Fitting a helical minibinder to a YlbF family regulator

A surface that mixes exposed hydrocarbon with charged and polar groups poses a chemical dilemma: covering the greasy parts pays, but stripping water from a charge is costly unless a partner replaces it. The YlbF family regulator from Thermoanaerobacterium presented such a surface, with helical isoleucines and leucines lying among lysines, arginines and asparagines. All structures and outcomes described here came from computation, with nothing measured by experiment.

The target sequence: MSRCDKDVIIEKAIELGKLLANSDILNDLREAEIAFLNDKEAQFLLEDIKKLKKNGDKKEVGNLRLKLLKLDSYRRLLEAQETSKKLIEEIHGILNYYINGTLPKCDGNSCANCSRRCMSNE

The starting binder, 64 residues long: SSEERRREFSRRLRAARRAGDDARARRVLHEYFDELERAGLPASEAYDEVIMLAALSWAMEPRQ

The two are predicted to dock like this:
């Protein structure tokens, strides 16, 4: 492979990273992270959980995690994290398809149709 | 370990991003690719790893 081809591929990898960093999905994740960090109740619960983990009190850790799950800031953060994880997994699947010829793994859904649509819209 | 090496490259890439230094970012990715090839990864798999390192390092870096 020529050095020019490698240089172009690496340049495109940087461009992809920049596009992802500015995407709506990842901006929503960062906003959710900021909101979670600004939620004092969430932060007190998180600190209490850390202390109880060091003491080995698994039942009380579970109780505090349930309280944390009731906070809107934590629910928003978890949803944004899952949406971002799904985006990254989709990109990895597309990349594997084009680089290695491997079709993306789906959990029984019709992801193969989505892959053809992505290829045709290039 | 290979995971520890990956973390080192990710830190260097994020530092280049924070500095706005695209030339440094390219050098970090070239070095990572070369290390993967020396470790025996076929080129296609090394490109996959390099592209995913860039995507994850940029995507997960807090904006400043």
């Amino acid at each position: 492979m020529s050095r020019c081809d490698k240089d172009v591929i690496i340049e495109k990898a940087i461009e992809l990273g920049k596009l992802l960093a500015n995407s709506d999905i990842l901006n929503d994740l960062r906003e959710a992270e900021i909101a979670f960090l600004n939620d004092k109740e969430a932060q007190f619960l998180l600190e209490d959980i850390k202390k109880l983990k060091k003491n080995g009190d698994k039942k009380e850790v579970g109780n505090l995690r349930l309280k944390l799950l009731k906070l809107d800031s934590y629910r928003r953060l978890l949803e944004a994290q899952e949406t971002s994880k799904k985006l990254i997994e989709e990109i990895h699947g597309i990349l594997n398809y084009y680089i290695n010829g491997t079709l993306p793994k789906c959990d029984g859904n019709s992801c193969a149709n989505c892959s053809r649509r992505c290829m045709s819209n290039e | 370990s290979s995971e520890e090496r990956r973390r080192e490259f990710s830190r260097r890439l994020r530092a280049a991003r924070r500095a706005g230094d695209d030339a440094r970012a390219r050098r970090v990715l070239h070095e990572y690719f070369d290390e993967l090839e020396r470790a025996g990864l076929p080129a296609s798999e090394a490109y996959d790893e390099v592209i995913m390192l860039a995507a994850l390092s940029w995507a997960m870096e807090p904006r400043q």

In the starting model, the binder's second helix lay against target Lys6, Asp7, Ile10 and Ile14. Its third helix reached from target Asn100 and His92, across Ala13 and Gly17, to Arg30. Each design was made from, and compared with, the best one so far, called the template.

The first design carried p.Asp48Leu, and its predicted affinity was higher. Binder Asp48 had hydrogen-bonded to target His92, whereas leucine packed against His92, Leu95, Asn96 and Ile99. Binder Met60 also gained contact with target Leu29. Covering the partly greasy patch around position 48 was probably worth more than the hydrogen bond, and spared a carboxylate from losing water. This design became the template.

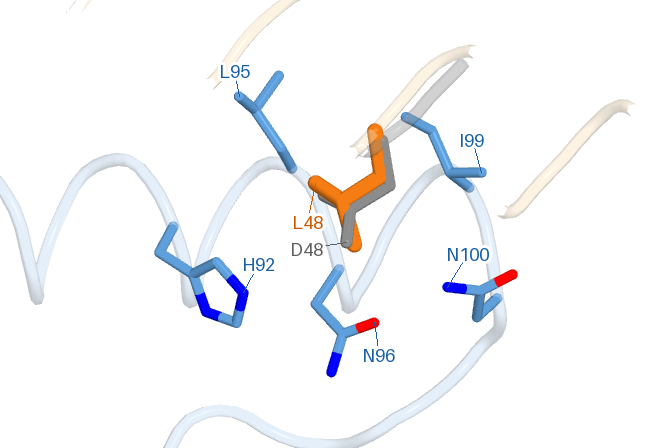
The p.Asp48Leu swap near target His92, Leu95, Asn96 and Ile99, with the old side chain gray, the new one orange and target residues blue. Throughout, dashed lines are the polar contacts of just the one model drawn; the description keeps to bonds found in a majority of the models.

Combining p.Leu56Asp with p.Glu61Asn left predicted affinity essentially unchanged. Position 56, in the third helix, traded packing on target Ile88 for a hydrogen bond to His92, while loop position 61 only grazed target Arg30 with either side chain. The new bond may have offset the lost packing. Neither swap was kept.

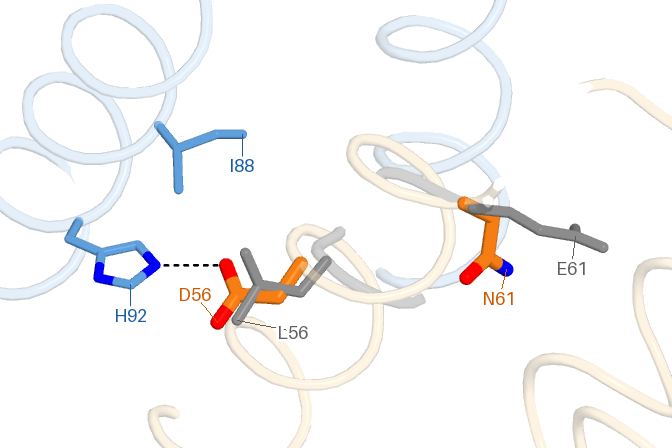
The p.Leu56Asp and p.Glu61Asn swaps, with target Ile88 and His92.

With p.Arg26Met and p.Ala55Ile, predicted affinity was much higher. Binder Arg26, in the second helix, had lain on target Ile10 and Ile14 and formed a salt bridge with Glu11; methionine rested on Asp7 and Ile10. In the third helix, Ala55 had scarcely reached target Gly17 and Leu20, but isoleucine packed against Ala13 and Leu16.

Elsewhere, binder Val50 met target Ile10, and binder Ala59 met Gly17. Binder Arg17 was no longer near the like charge of target Arg30, though the salt bridge from binder Asp22 to target Lys18 was lost. Filling an underpacked hydrophobic spot was a plausible source of the gain, but the swaps were not tested separately. Both entered the template.

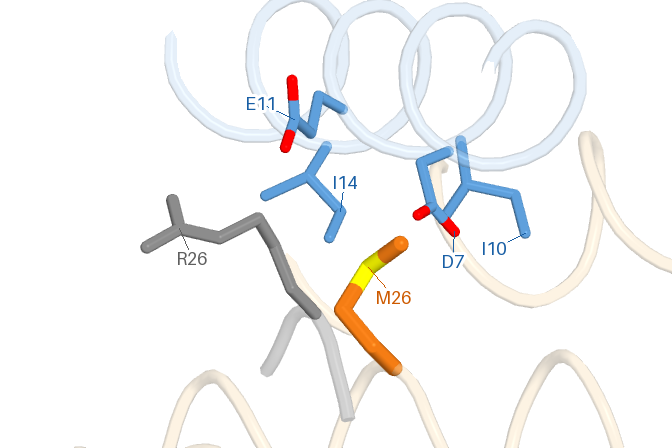
The p.Arg26Met swap, with target Asp7, Ile10, Glu11 and Ile14.

The pair p.Glu45Arg and p.Ala59Leu was strongly disfavored by the calculation. Position 45 lost its backbone hydrogen bond to target Asn100. Binder Ala59 had sat against target Gly17 with its backbone bonded to Arg30, and leucine gave up both contacts for Leu26 and Ile88. Binder Ile55 also left target Ala13, and binder Trp58 left Ile14, suggesting that the added bulk shifted the helix. The template stood.

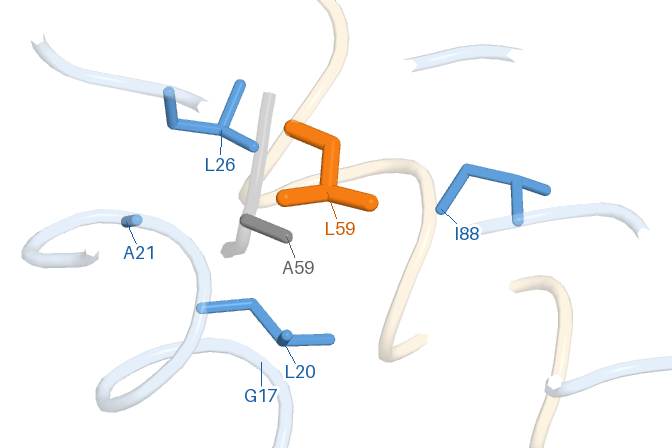
The p.Ala59Leu swap, with target Gly17, Leu20, Ala21, Leu26 and Ile88.

Next came p.Tyr47Phe, p.Leu56Gln, p.Met60Phe and p.Arg63Gln, which together gave higher predicted affinity. Without the hydroxyl, the ring at position 47 kept its contacts with target Met1, Lys6 and Ile9 and added Ile10. Binder Gln56 packed on target Ile88 as leucine had. Near the end of the third helix, Met60 had touched target Leu26, while phenylalanine also reached Leu29, Ser84 and Ile88.

In the tail, Gln63 gave up the arginine's hydrogen bond to target Asn22 but removed a positive charge from beside target Arg30. Broader nonpolar packing and less repulsion could both have helped, and all these swaps were carried forward as a group.

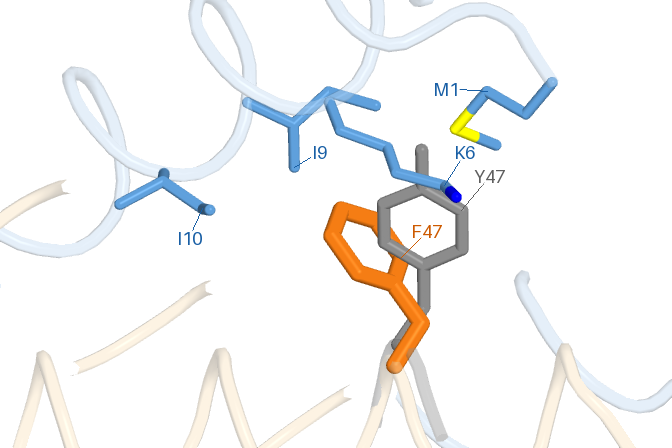
The p.Tyr47Phe swap, with target Met1, Lys6, Ile9 and Ile10.

On its own, p.Leu29Glu was strongly disfavored by the calculation. Binder Leu29 had packed from the second helix onto target Ile10, and with glutamate there the complex could not be modelled with confidence. The likely problem was a charge placed against hydrocarbon, which offers nothing to replace the displaced water. Leucine stayed.

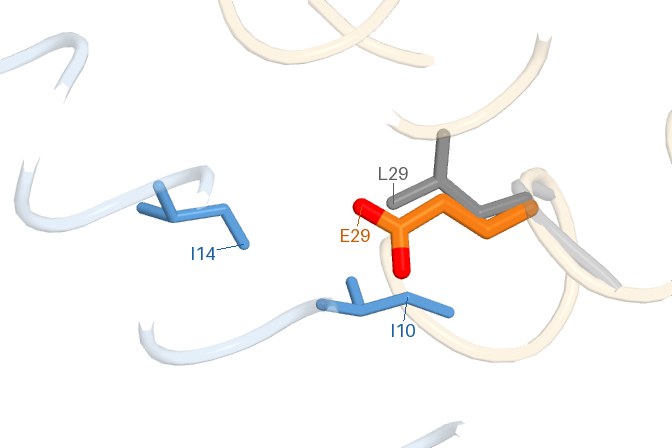
The p.Leu29Glu variant laid onto the earlier design's pose, with target Ile10 and Ile14.

Predicted affinity held about level with p.Met26Phe, p.Phe47Met, p.Ile51Ala and p.Glu61Ile. Binder Phe26 added target Glu11 to the methionine's contacts, while Met47 lost target Ile10. Alanine at position 51 only brushed target Ile9, on which isoleucine had packed, and Ile61 remained peripheral. Either these positions tolerated different nonpolar shapes or gains and losses cancelled. The template was retained.

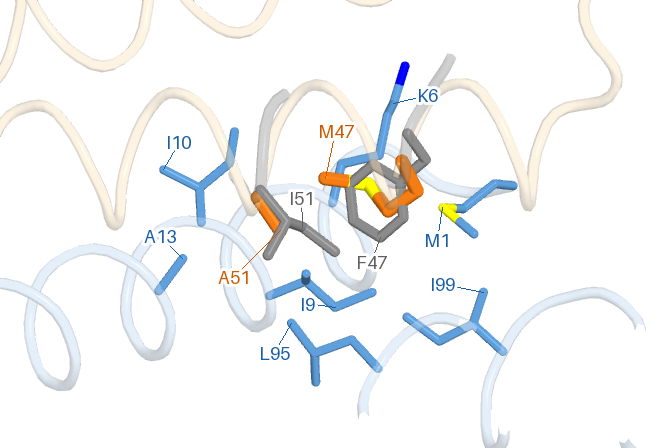
The p.Phe47Met and p.Ile51Ala swaps, with target residues including Met1, Lys6, Ile9, Ile10 and Ala13.

A design with p.Ser44Tyr, p.Phe47Trp, p.Ala54Ile and p.Ala59Met had much lower predicted affinity. Binder Tyr44 replaced a hydrogen bond to target Asn100 with packing on Ile99 and Asn100, and Trp47 kept the phenylalanine's partners. Binder Ile54 pressed on target Ile10, Ala13 and Ile14, where alanine had made little contact. Binder Met59 left target Gly17 and Arg30, reaching Leu26, Leu87 and Ile88.

Meanwhile binder Val50 lost target Ile10, and binder Phe60 lost Ser84. Enlarging so many side chains along one helix may have overfilled the interface, though no single swap could be blamed. None was kept.

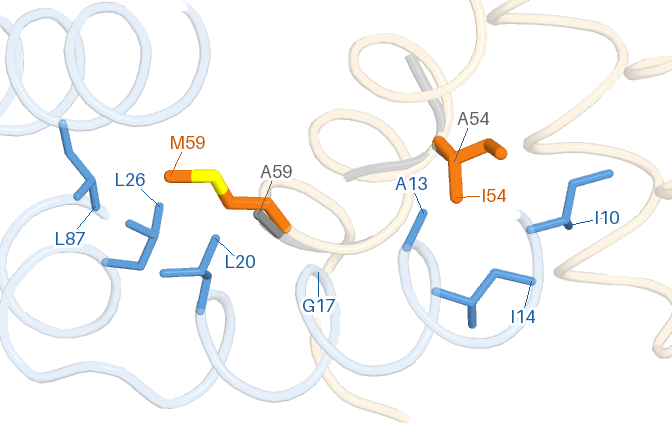
The p.Ala59Met and p.Ala54Ile swaps, with target residues including Ile10, Ala13, Ile14, Gly17, Leu20 and Leu26.

The calculation strongly disfavored the combination of p.Phe47Tyr, p.Leu48Asp, p.Ile55Ala and p.Phe60Met. No reliable pose emerged, so there were no new contacts to read. Each swap restored a starting residue, presumably weakening the nonpolar packing all along the third helix. Binder Met26 was still present and did not rescue the design, which was set aside.

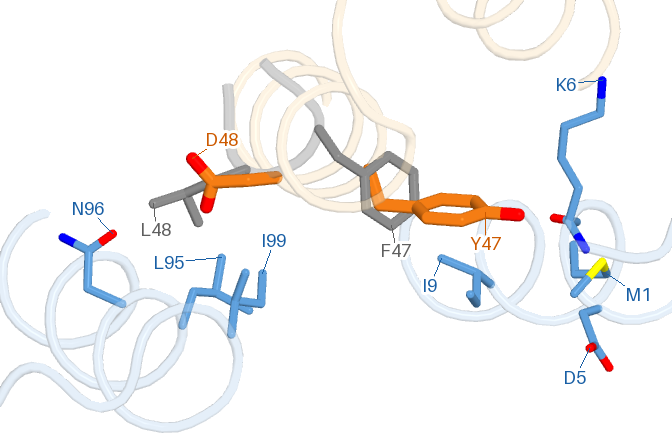
The p.Phe47Tyr and p.Leu48Asp swaps, with target residues including Met1, Lys6, Ile9, Leu95, Asn96 and Ile99.

Together, p.Phe33Ile, p.Glu45Phe, p.Ala59Met and p.Phe60Tyr made no appreciable difference to predicted affinity. Position 33 lost its hold on target Lys6, Phe45 packed on target Asn100, and Tyr60 kept target Leu26 and Leu29 but not Ser84 or Ile88. This time binder Met59 stayed against target Gly17 and Leu20 while reaching Leu26 and Ile88, although the bond to Arg30 was gone. A flexible side chain could apparently fit there in some settings. The template did not change.

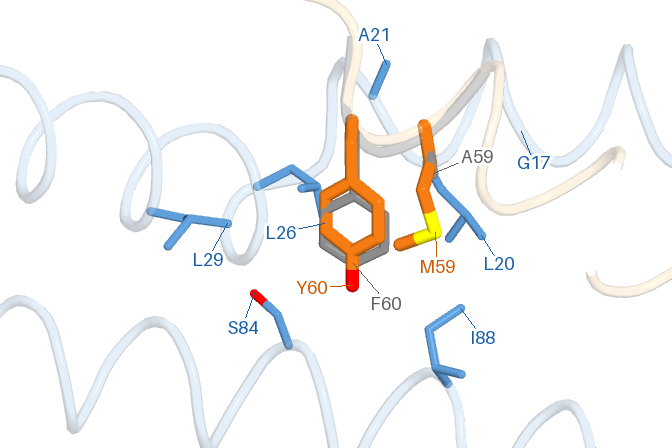
The p.Ala59Met and p.Phe60Tyr swaps, with target residues including Gly17, Leu20, Leu26, Leu29, Ser84 and Ile88.

Predicted affinity was far lower after p.Glu49Leu, p.Met52Tyr, p.Gln56Ser and p.Trp58Leu. Position 49 had little contact before or after. Binder Tyr52 kept target His92 but exchanged Ile91 for Ile88, which the short Ser56 now hardly reached. Binder Trp58 had spanned target Ile14, Gly17 and Lys18, and leucine no longer covered the lysine.

Glycine leaves a flat patch on a helix that suits a broad ring, so losing the tryptophan may have mattered. However, binder Phe47 and Val50 also lost target Ile10, and the cause could not be assigned. These swaps were dropped.

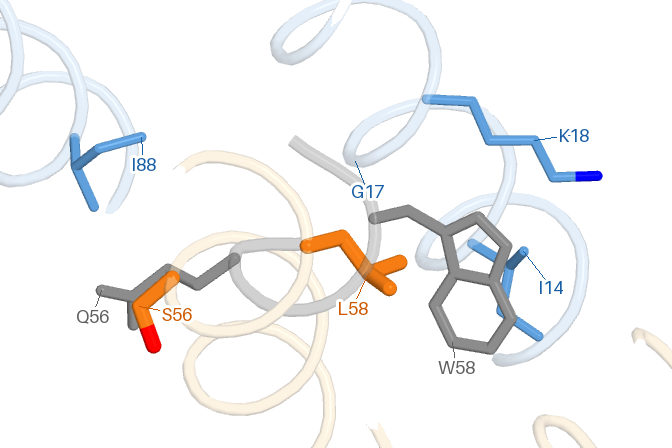
The p.Trp58Leu and p.Gln56Ser swaps, with target Ile14, Gly17, Lys18 and Ile88.

The calculation was indifferent to p.His30Tyr with p.Ser44Leu. Binder His30 had packed on target Arg3 and hydrogen-bonded to Asp7; tyrosine bonded to both and also packed on Lys6 and Ile10. Binder Leu44 traded the bond to target Asn100 for contact with Ile99. The richer contacts brought no net gain, perhaps because exposed hydrogen bonds compete with water, and the template remained.

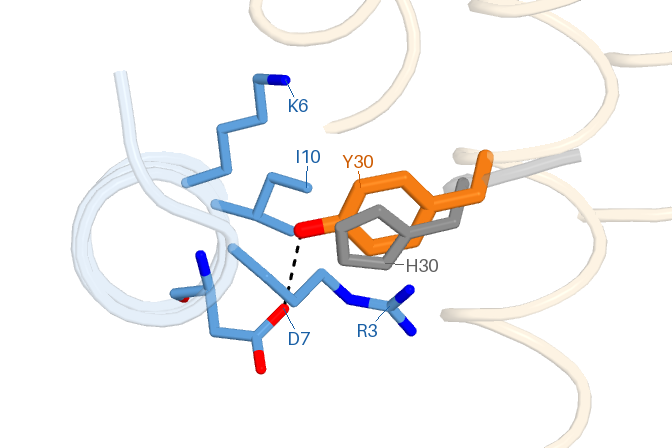
The p.His30Tyr swap, with target Arg3, Lys6, Asp7 and Ile10.

Introducing p.Ser44Trp and p.Leu48His gave a much lower predicted affinity. Binder Trp44 lay on target Ile99, Asn100 and Leu103 without the serine's hydrogen bond. Binder His48 touched target His92, Leu95 and Asn96 as leucine had, plus Ile99. Contacts alone did not explain the drop, although a polar ring may be a poor cover for that patch. Both swaps were discarded.

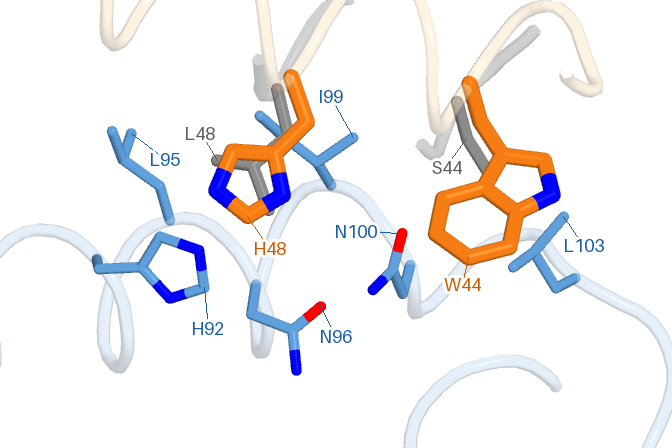
The p.Leu48His and p.Ser44Trp swaps, with target His92, Leu95, Asn96, Ile99, Asn100 and Leu103.

For p.Leu29Ile with p.Leu48Phe, predicted affinity was lower. Binder Ile29 still packed on target Ile10, and Phe48 added target Ile99 to the leucine's partners, but binder Phe33 lost target Lys6 and binder Met52 lost Ile91. Both swaps preserved hydrophobicity, which pointed to shape: a rigid ring at 48, or branching close to the backbone at 29, may have disturbed neighboring packing. The template kept both leucines.

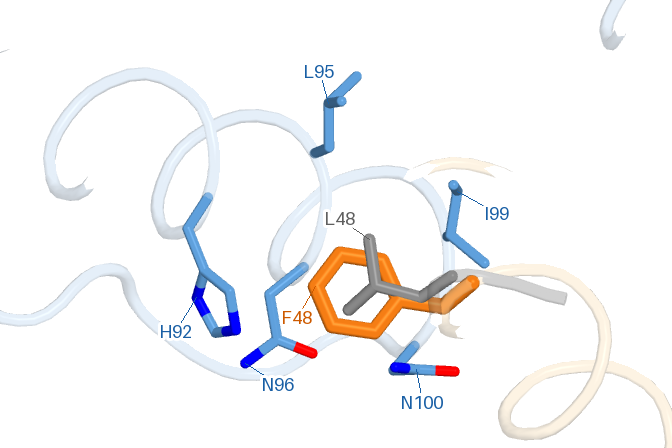
The p.Leu48Phe swap, with target His92, Leu95, Asn96, Ile99 and Asn100.

The set p.Ser44Met, p.Glu45Gln, p.Phe60Tyr and p.Glu61Gln was neither favored nor disfavored by the calculation. Binder Met44 exchanged the bond to target Asn100 for packing on Met1 and Ile99, Gln45 stayed marginal, and Gln61 settled on target Ala21. Binder Tyr60 again held only target Leu26 and Leu29, suggesting that these were the ring's main partners. Nothing was carried forward.

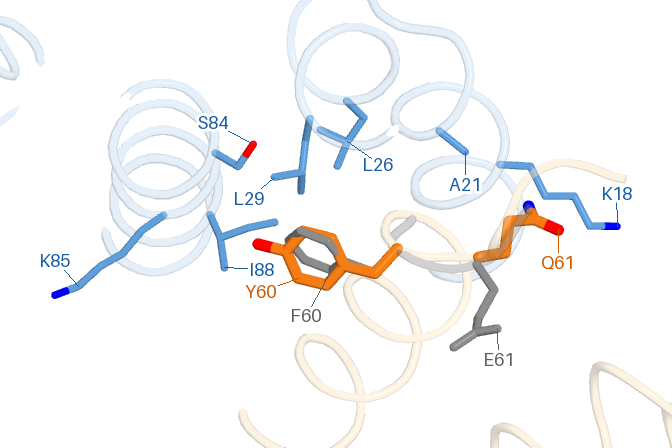
The p.Phe60Tyr and p.Glu61Gln swaps, with target residues including Ala21, Leu26, Leu29, Ser84 and Ile88.

With p.Gln63Glu alone, predicted affinity stayed about the same. The binder's glutamine had skimmed target Ala21 and Asn22, and glutamate made only glancing contact with Lys18, without a salt bridge. This tail position was probably too exposed for the added charge to count, and the template kept glutamine.

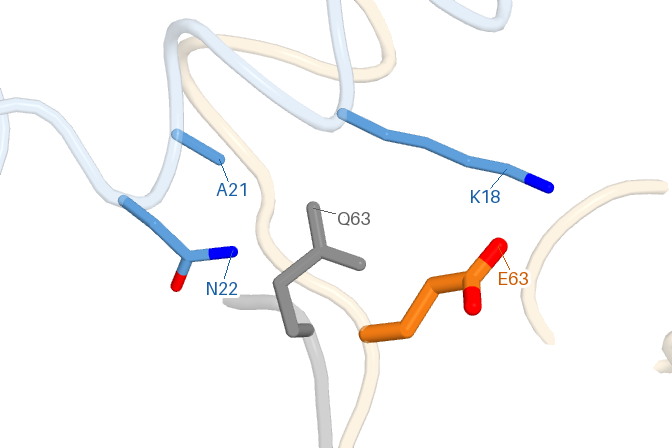
The p.Gln63Glu swap, with target Lys18, Ala21 and Asn22.

The single swap p.Ala59Ile led to far lower predicted affinity. Isoleucine kept target Leu20 and gained Leu26 and Ile88, but lost Gly17 and the backbone bond to Arg30. The losses spread along the helix: binder Phe47 left target Ile10, binder Met52 left Ile91, and binder Ile55 left Ala13. As in the design with leucine here, a branched side chain seemed to push the helix out of position, whereas unbranched methionine had been accommodated once. Alanine stayed.

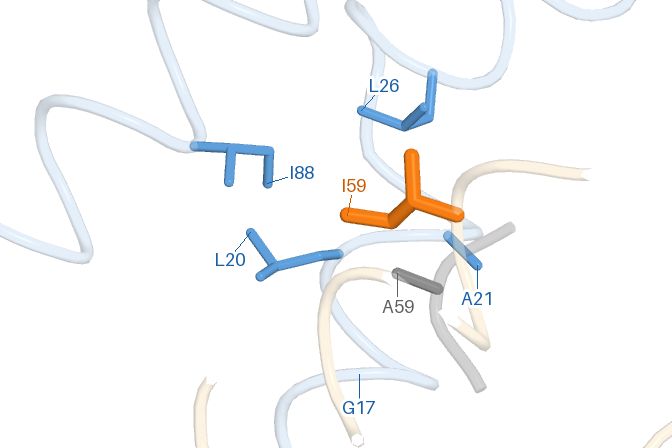
The p.Ala59Ile swap, with target Gly17, Leu20, Ala21, Leu26 and Ile88.

The best design overall was therefore the fifth, carrying p.Arg26Met, p.Tyr47Phe, p.Asp48Leu, p.Ala55Ile, p.Leu56Gln, p.Met60Phe and p.Arg63Gln. Its predicted affinity was much higher than that of the starting binder, and its interface was modelled with confidence.

Its sequence: SSEERRREFSRRLRAARRAGDDARAMRVLHEYFDELERAGLPASEAFLEVIMLAIQSWAFEPQQ

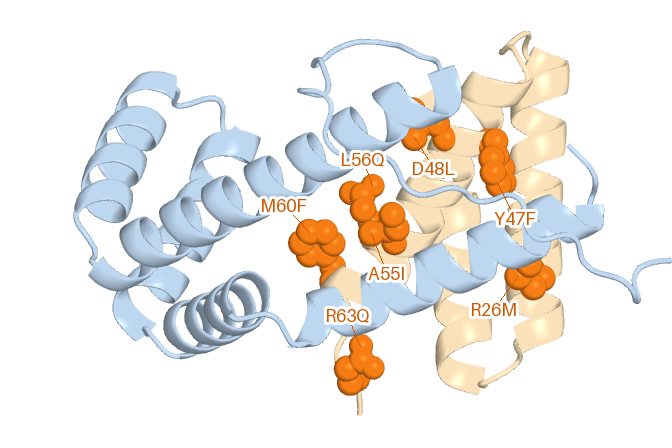
The whole final complex, with the target pale blue, the binder pale orange and the side chains that differ from the start as orange spheres.

Against this target, the predictions favored well-fitted nonpolar side chains along the binder's third helix, backed by the second. The clearest preferences were leucine at binder position 48, over target His92 and Leu95; an uncharged, hydrophobic residue at 29, against target Ile10; and alanine at 59, beside target Gly17. Support from grouped swaps extended to Met26 and Phe47 around target Ile10, Ile55 on target Ala13 and Leu16, Trp58 across target Ile14 to Lys18, and an aromatic ring at 60 on target Leu26 and Leu29.

Binder positions 30, 44, 45, 56, 61 and 63 accepted some variation with little predicted effect. The things to avoid, by these calculations, were a carboxylate at 29 or 48, branched bulk at 59 and, less certainly, rings at 48 or several enlargements at once along the third helix. Extra contacts were no guarantee of higher predicted affinity, especially when neighboring side chains lost theirs.